Designing a Minibinder Against an HxlR-Family Regulator

The target is a transcriptional regulator of the HxlR family from Stackebrandtia nassauensis; the sequence used may be one domain of the full protein. Members of this family are DNA-binding proteins that control gene expression.

Target sequence: MMDVMALGKGYGNQDCSMARGLELVGERWTLLIVRDAFYGVRRFSDFLAHLEIPRAVLSERLQYLTDMGVLSKDSHEGSTRAEYALTDTGLALWPVLASLSQWSNEYLHSEAGPYLIYEHDPCGTELADRLNCPTCGERVRLADIATSPGPAANRTRDDVVSRSLLKRRRLLDPIR

The binder is a minibinder of 77 residues, with two helices that matter here and a loop between them.

Starting binder sequence: SDEEEIAELREKLAAAQESLAIYEAKMRALKARHGNDVSNMDPADKAEYEDLENSADAYESEVEDLQEKIAEVKARM

Predicted complex (target, then binder):
């Protein structure tokens, strides 16, 4: 396991797991990049277009997430471009994203509603907490989660990620 | 007209493909100077290689987007 505290001193003398986690994921944009990786975004240009994040910031964040073992960067033979994918360490962040989203839905309410609807694909039940299927009574596997556009979905954007998310898709399926 | 739209998209596609080829050639040349192994690069050359890689990625994505748009127009003709 990489020692996040050895890479910098963000929180000084804070000696707790929360501070260590925030050193990794607490920068602006970082969790949105991880979220998009769960949607199946793998290419620099697709992250850039979907997030509308500054190019230099995206480059730094992707490199950092790769260095920390959250993402892997793969350059295929016969291709000059890299693709990023979640590692097992990165996949373990799903409950963090789900819990933050659940808290935000409850306390930072949006009248437009959610951007995506999450379902347990085998049975069709909506996963309100994105973690547990109330019909099956179990923690779902990530590969069994499907997304569909929610009421707040932006139907006017033309980037490939926004267009792809307007269709029902399995989590982690590559956008391209 | 649909024919005019396809012609315009093909022109953009050719330009994007040319740009992609330029960046691919620069990447191959830089990598070849380091035994075809990015891990052999010093920090400055590695940063340059990554900038080229990000540029090539942008043009490759543009090529794919234009190909998809052309296919969509053809499908409705």
């Amino acid at each position: 396991m990489m020692d996040v505290m050895a890479l910098g001193k963000g929180y000084g003398n804070q000696d707790c797991s929360m501070a260590r986690g925030l050193e990794l994921v607490g920068e602006r944009w970082t969790l949105l990049i991880v979220r998009d990786a769960f949607y199946g975004v793998r290419r620099f240009s697709d992250f850039l277009a979907h997030l509308e994040i500054p190019r230099a910031v995206l480059s730094e964040r992707l490199q950092y997430l790769t260095d920390m073992g959250v993402l892997s960067k793969d350059s295929h033979e016969g291709s000059t471009r890299a693709e990023y994918a979640l590692t097992d360490t990165g996949l373990a962040l799903w409950p963090v994203l789900a819990s933050l989203s659940q808290w935000s839905n409850e306390y930072l309410h949006s009248e437009a509603g959610p951007y995506l609807i999450y379902e347990h694909d085998p049975c069709g039940t909506e996963l309100a907490d994105r973690l547990n299927c109330p019909t099956c009574g179990e923690r779902v596997r990530l590969a069994d989660i499907a997304t569909s556009p929610g009421p707040a979905a932006n139907r006017t954007r033309d980037d490939v990620v926004s267009r792809s998310l307007l269709k029902r898709r399995r989590l982690l399926d590559p956008i391209r | 007209s649909d024919e005019e739209e396809i012609a315009e998209l093909r022109e953009k596609l050719a330009a994007a493909q040319e740009s992609l080829a330029i960046y691919e050639a620069k990447m191959r040349a830089l990598k070849a100077r380091h035994g075809n192994d990015v891990s052999n690069m010093d920090p400055a050359d590695k940063a340059e290689y990554e900038d080229l890689e990000n540029s090539a990625d942008a043009y490759e994505s543009e090529v794919e987007d234009l190909q998809e748009k052309i296919a969509e127009v053809k499908a409705r003709m």

The site on the target combines several elements. Helices supply F44, S45, D46, L48, R55, S59, Q63 and R163; strands supply K73, S75, R81 and A82; loops supply R43, T80 and R176. Positive charge is plentiful, and F44 and L48 offer a nonpolar patch. Both the structures and the verdicts on binding here come from computation, not from experiments. The starting binder has no reliably modelled position on the target, so its contacts cannot be read. Each trial below changes the current lead, which at first is this starting binder.

Trial 1. The substitutions are D51E+D57K+E64S+E68Y, all on the binder's helix 2. None of the old residues has a contact that can be read, because the lead has no dependable pose. Given D51E+D57K+E64S+E68Y, the variant is expected to fall short of the current lead in binding the target, and the lead stays. The new side chains cannot be placed reliably either. One possible reason is charge: three acidic residues are lost, one of them to a lysine, facing a site rich in arginine. The four changes cannot be separated.

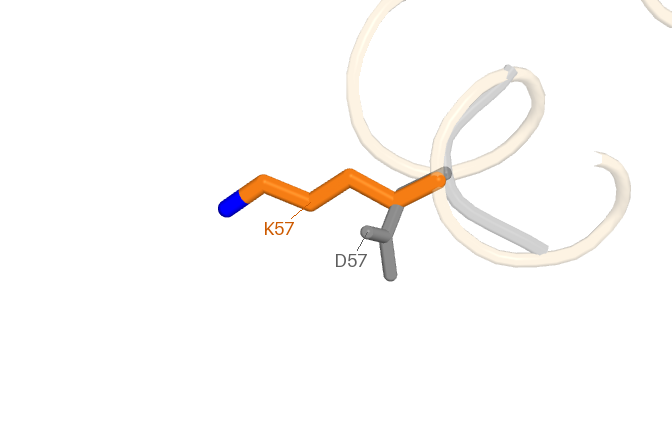
Close-up of D57K, with the old binder laid onto the new pose; the old side chain is gray and the new one orange, and no target residue (blue in these views) is close enough to be drawn. These views use one predicted model apiece and draw its polar contacts as dashes; the text goes by what most predictions agree on, which may be fewer bonds.

Trial 2. The substitutions are E50D+E68D, both on helix 2 of the binder. Again the lead offers no readable contacts at either position. Summary for E50D+E68D: a neutral change in predicted binding, so the current lead is kept. The variant's contacts remain unreadable too. Aspartate carries the same negative charge as glutamate on a slightly shorter side chain, so a small effect is unsurprising.

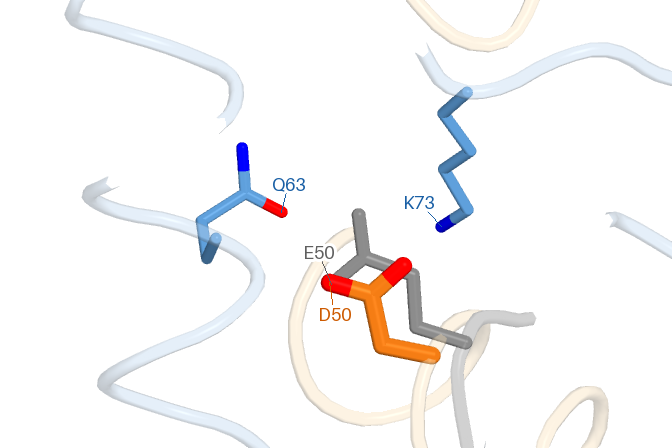
Close-up of E50D, with target residues Q63 and K73.

Trial 3. The substitutions are E50R+E60D, on the same helix, and both old residues still lack a trustworthy placement. As for E50R+E60D, the binder ends up binding better by prediction, and it becomes the current lead. Now a pose can be read: the binder's R50 lies against the target's Q63, while D60 forms salt bridges with R43 and R81 and also rests against R81. Opposite charges suit D60's surroundings, but E60 was acidic too, so charge alone does not explain the gain. Nor can the two substitutions be credited separately.

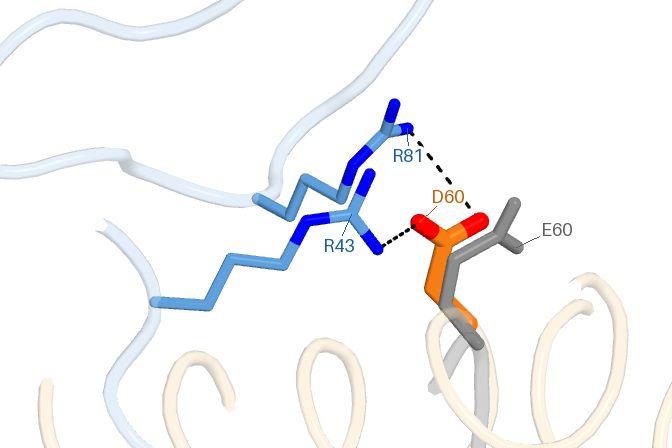
Close-up of E60D, with target residues R43 and R81.

Trial 4. The substitutions are E24Y+R50N+N54D+E64D. In the lead, E24 on helix 1 makes only slight contact with the target's T80. On helix 2, R50 lies against Q63, N54 sits against F44, and E64 forms salt bridges with R43 and R176. After E24Y+R50N+N54D+E64D, the predicted affinity for the target is much lower, and the lead stays. The variant has no dependable pose, so its new contacts are unknown. D64 keeps the negative charge but reaches less far, which may weaken its hold on the two arginines; the other three changes may matter as much.

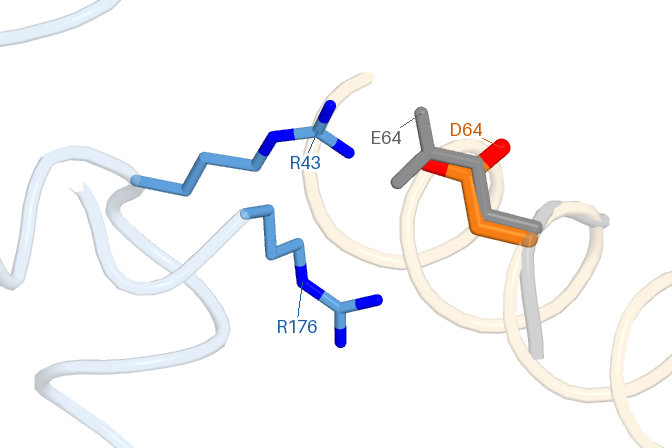
Close-up of E64D, with the variant laid onto the earlier design's pose, showing target residues R43 and R176.

Trial 5. The substitutions are E24D+R28M+E53S+D60S. On the binder's helix 1, E24 grazes T80 and R28 has no lasting target contact. On helix 2, E53 pairs with K73 in a salt bridge and rests on A82, and D60 holds R43 and R81. Model output for E24D+R28M+E53S+D60S: severely impaired binding to the target, so the lead is unchanged. No new contacts can be assigned. Serine at 53 has no charge to offer K73, a plausible part of the loss, though this trial does not isolate it.

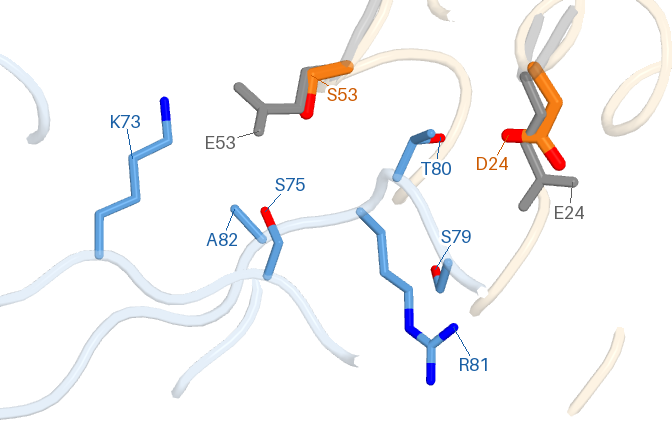
Close-up of E53S and E24D, with the variant laid onto the earlier design's pose, showing target residues that include K73, T80 and A82.

Trial 6. The substitutions are M27A+R50K+N54S+D57P. In the lead, M27 on helix 1 covers T80, R50 lies on Q63, and N54 touches F44. D57, on helix 2, hydrogen-bonds to both the backbone and the side chain of the target's S45. Given M27A+R50K+N54S+D57P, the variant is expected to fall far short of the current lead in binding the target, and the lead stays. The model gives no pose worth reading. Proline is a poor fit within a helix and its side chain cannot hydrogen-bond, so P57 is a likely contributor, but not a proven one.

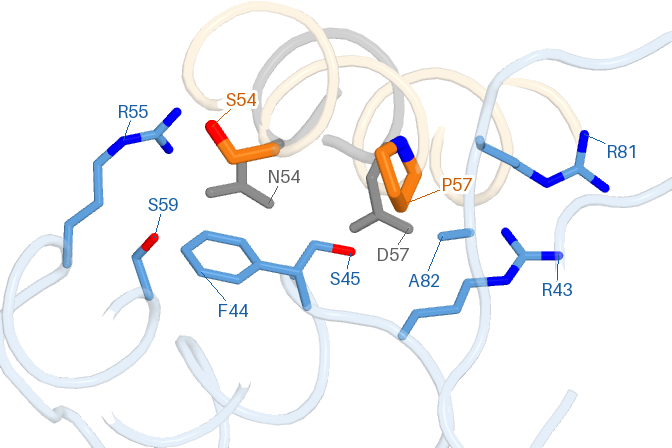
Close-up of D57P and N54S, with the variant laid onto the earlier design's pose, showing target residues that include F44 and S45.

Trial 7. The single substitution is D42N, in the binder's loop. D42 has no lasting contact with the target. Summary for D42N: a neutral change in predicted binding, and the current lead is retained. N42 has no lasting contact either. Elsewhere, the backbone of the binder's D51 now hydrogen-bonds to R55. A position away from the interface would be expected to tolerate this loss of charge.

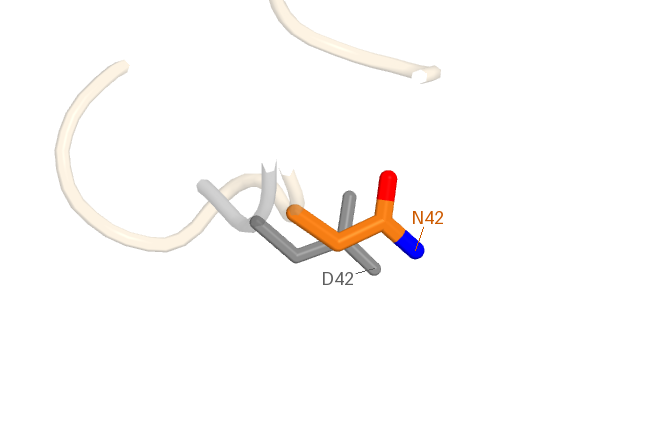
Close-up of D42N, with no target residue close enough to be drawn.

Trial 8. The substitutions are R50Y+E64K, both on helix 2. R50 lies against the target's Q63, and E64 bridges to R43 and R176. As for R50Y+E64K, the binder ends up binding much worse in the model's estimate, so the lead stays. The new side chains have no reliable placement. Lysine at 64 would set positive charge near two arginines, where repulsion is likely, but the change at 50 came with it and may share the blame.

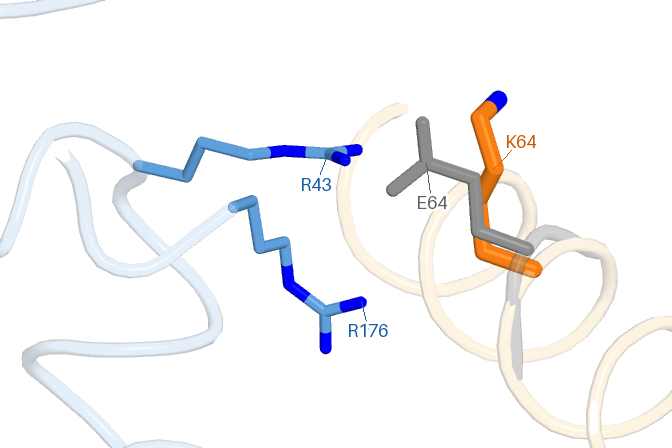
Close-up of E64K, with target residues R43 and R176.

Trial 9. The single substitution is A58I, on helix 2. The small A58 makes only fleeting contact with the target's S45. After A58I, the predicted affinity for the target is much higher, and this variant becomes the current lead. I58 now lies against F44, S45 and L48, and the backbone of the binder's D51 hydrogen-bonds to R55. The larger nonpolar side chain probably covers more of the nonpolar surface of F44 and L48. Since nothing else changed, the gain belongs to this substitution.

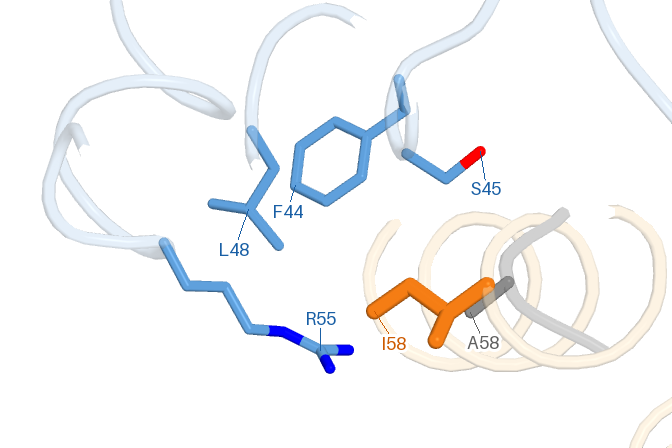
Close-up of A58I, with target residues F44, S45, L48 and R55.

Trial 10. The single substitution is E53I, one helix position among the acids that face the target. E53 forms a salt bridge with K73. Model output for E53I: severely impaired binding to the target, and the current lead stays. The variant loses its dependable pose, so nothing can be said of where I53 sits. Isoleucine is nonpolar and cannot pair with the lysine's charge, which is the likeliest reason.

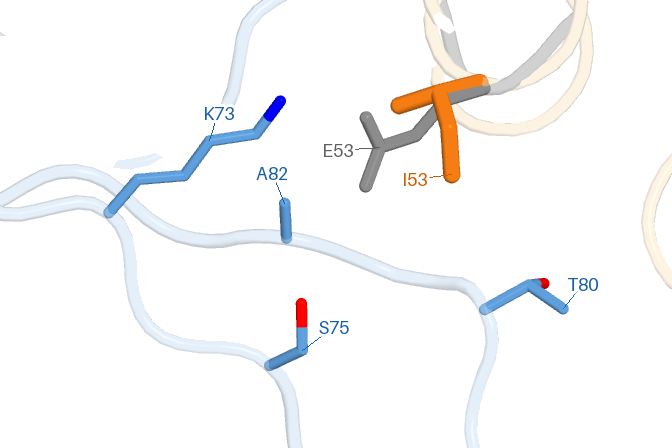
Close-up of E53I, with the variant laid onto the earlier design's pose, showing target residues K73, S75, T80 and A82.

Trial 11. The substitutions are D51E+D57E, on helix 2. D51 meets the target's R55 twice, through a backbone hydrogen bond and a salt bridge. D57 hydrogen-bonds to the backbone of F44 and S45 and to the side chain of S45. Given D51E+D57E, the variant is expected to fall far short of the current lead in binding the target, so the lead is kept. No confident contacts replace the old ones. Both substitutions keep the charge and lengthen the side chain, which suggests that aspartate's shorter length matters at one or both positions.

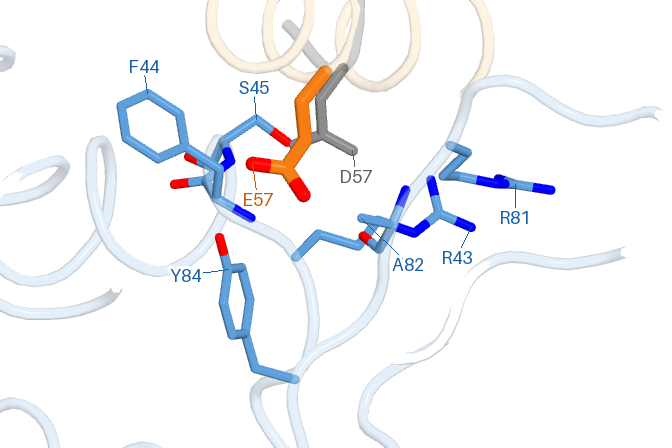
Close-up of D57E, with the variant laid onto the earlier design's pose, showing target residues that include F44, S45 and R81.

Trial 12. The substitutions are E24L+D57E+S61F+E68D. E24, on helix 1, rests against T80. On helix 2, D57 holds F44 and S45 as before, S61 hydrogen-bonds to R43 and S45, and E68 forms a salt bridge with R163. Summary for E24L+D57E+S61F+E68D: a large setback in predicted binding, and the lead stays. The variant's contacts cannot be read. Phenylalanine is bulky, and its side chain cannot take over serine's hydrogen bonds, so F61 may contribute; the mixture leaves its share unknown.

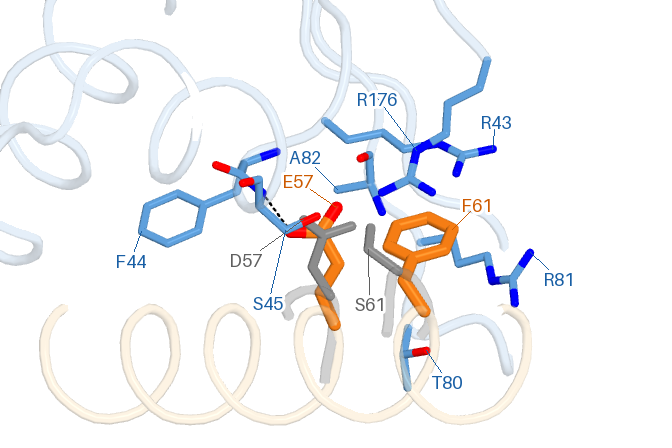
Close-up of D57E and S61F, with target residues that include R43, F44 and S45.

Trial 13. The substitutions are E24R+E53F+E64D+D65Q. E24 rests on T80. Three acids on helix 2 form salt bridges: E53 with K73, E64 with R43 and R81, and D65 with R176. As for E24R+E53F+E64D+D65Q, the binder ends up binding much worse by prediction, and the current lead remains. Its new side chains have no firm placement. F53 and Q65 each remove a negative charge facing a basic target residue, a plausible cause, though no single change is isolated.

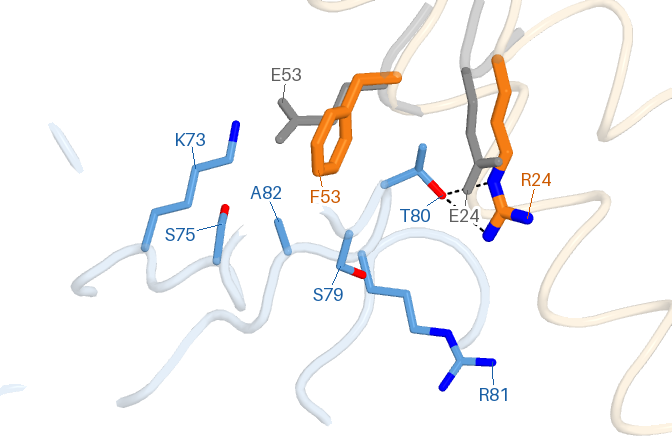
Close-up of E53F and E24R, with target residues that include K73, T80 and A82.

Trial 14. The substitutions are E24R+Y49W+D60S+E62A. E24 rests on T80, and D60 holds R43 and R81 by salt bridges and lies against R81. Y49 and E62, both on helix 2, have no lasting target contact. After E24R+Y49W+D60S+E62A, the predicted affinity for the target is higher, and this variant becomes the current lead. R24 still rests on T80, W49 and A62 remain without lasting contact, and S60 hydrogen-bonds to R81. D57 gains a salt bridge with R81, and S61 a hydrogen bond to R176. These new links may offset the lost D60 salt bridges, but the gain cannot be assigned to any one substitution.

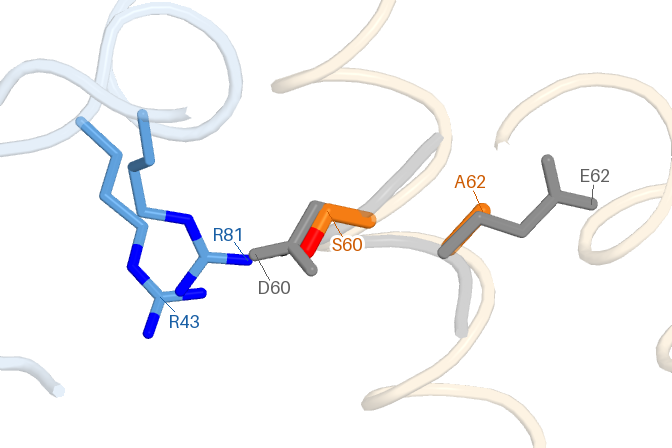
Close-up of D60S and E62A, with target residues R43 and R81.

Trial 15. The substitutions are R24E+N54H+D57N+S61R. R24 rests on T80. N54 lies against F44 and hydrogen-bonds to S59. D57 bonds to F44 and S45 and forms a salt bridge with R81, while S61 hydrogen-bonds to R43, S45 and R176. Model output for R24E+N54H+D57N+S61R: severely impaired binding to the target, so the lead stays. No reliable new contacts emerge. Arginine at 61 would bring positive charge close to R43 and R176, so repulsion is one plausible reason among four changes.

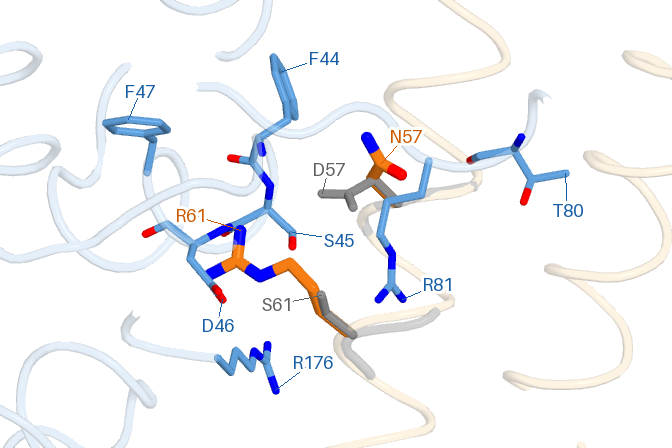
Close-up of S61R and D57N, with the variant laid onto the earlier design's pose, showing target residues that include S45, R81 and R176.

Trial 16. The substitutions are R50S+E64L. R50 now only brushes Q63 and K73, whereas E64 forms salt bridges with R43, R81 and R176. Given R50S+E64L, the variant is expected to fall short of the current lead in binding the target, and the lead stays. Here the pose can be read. S50 just reaches S59, and L64 lies against R176. D57 shifts its salt bridge from R81 to R43, S60 likewise moves its hydrogen bond from R81 to R43, and N54 loses its bond to S59. Leucine cannot replace glutamate's charge among three arginines, which probably contributes.

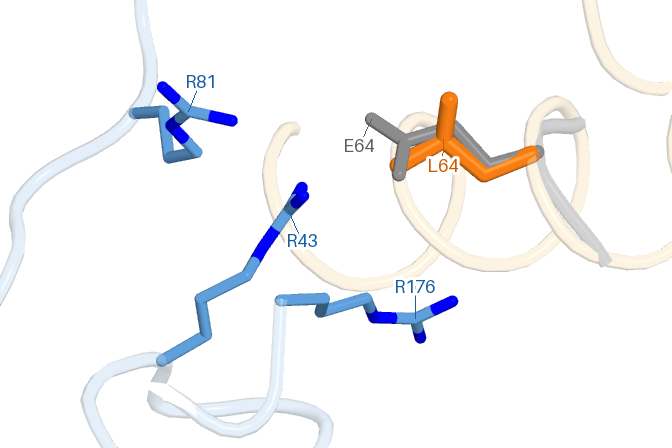
Close-up of E64L, with target residues R43, R81 and R176.

Trial 17. The single substitution is S60D, on helix 2. S60 hydrogen-bonds to the target's R81. Summary for S60D: a neutral change in predicted binding, and the current lead keeps its serine. D60 only skims R81, and the salt bridge between D57 and R81 disappears. The restored negative charge may simply be balanced by that loss.

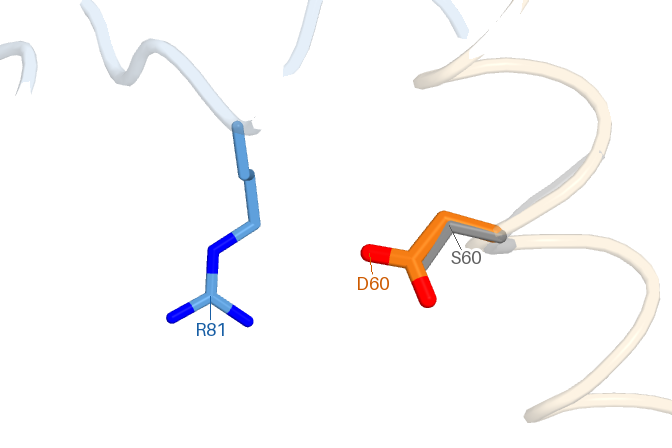
Close-up of S60D, with target residue R81.

The best design overall is therefore the lead from trial 14, which carries E24R, Y49W, E50R, A58I, E60S and E62A relative to the start. It is predicted to bind far better than the starting binder, with a confidently modelled interface.

Final binder sequence: SDEEEIAELREKLAAAQESLAIYRAKMRALKARHGNDVSNMDPADKAEWRDLENSADIYSSAVEDLQEKIAEVKARM

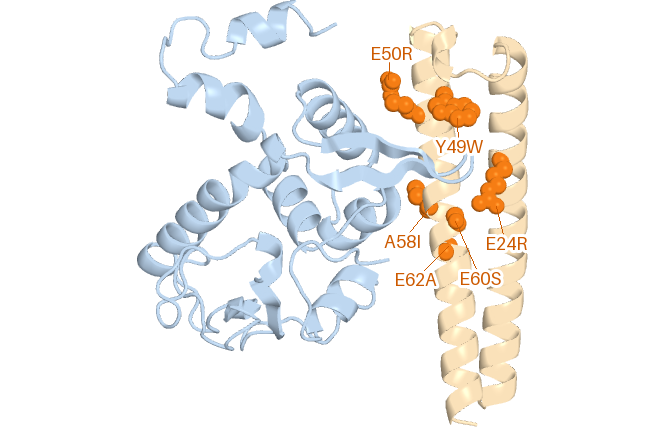
The whole final complex, with the target pale blue, the binder pale orange, and the side chains that differ from the start as orange spheres.

What this target wants from a binder is, by these predictions, one helix that combines a nonpolar contact with well-placed acids. The clearest lessons come from substitutions tried alone. Position 58 favors a larger nonpolar side chain: isoleucine covers F44, S45 and L48 where alanine hardly reaches. Position 53 favors glutamate, facing K73; isoleucine alone is predicted to be very costly, and serine and phenylalanine appear only in losing groups. Position 60 accepts serine or aspartate about equally.

Other lessons are less certain, because the changes came in groups. Aspartate looks best at 57, where lysine, proline, glutamate and asparagine all appear in weaker variants. Glutamate looks best at 64, among R43, R81 and R176; serine, aspartate, lysine and leucine all accompany losses. Aspartate at 51, facing R55, and at 65, facing R176, also seems worth keeping. So do asparagine at 54, beside F44 and S59, and small, polar serine at 61. On helix 1, M27 and R24 both rest on T80, but position 24 is unresolved: arginine appears in both a losing and a gaining group. Position 50 is also open, since arginine arrived with a gain yet makes only light contact in the final model.

The predictions favor avoiding positive charge at 57, 61 and 64, proline within helix 2, and the loss of acids that face arginine or lysine. They also caution against treating aspartate and glutamate as interchangeable: the charge is the same, but the length differs, and at 51, 57 and 64 the swap appears only in weaker variants.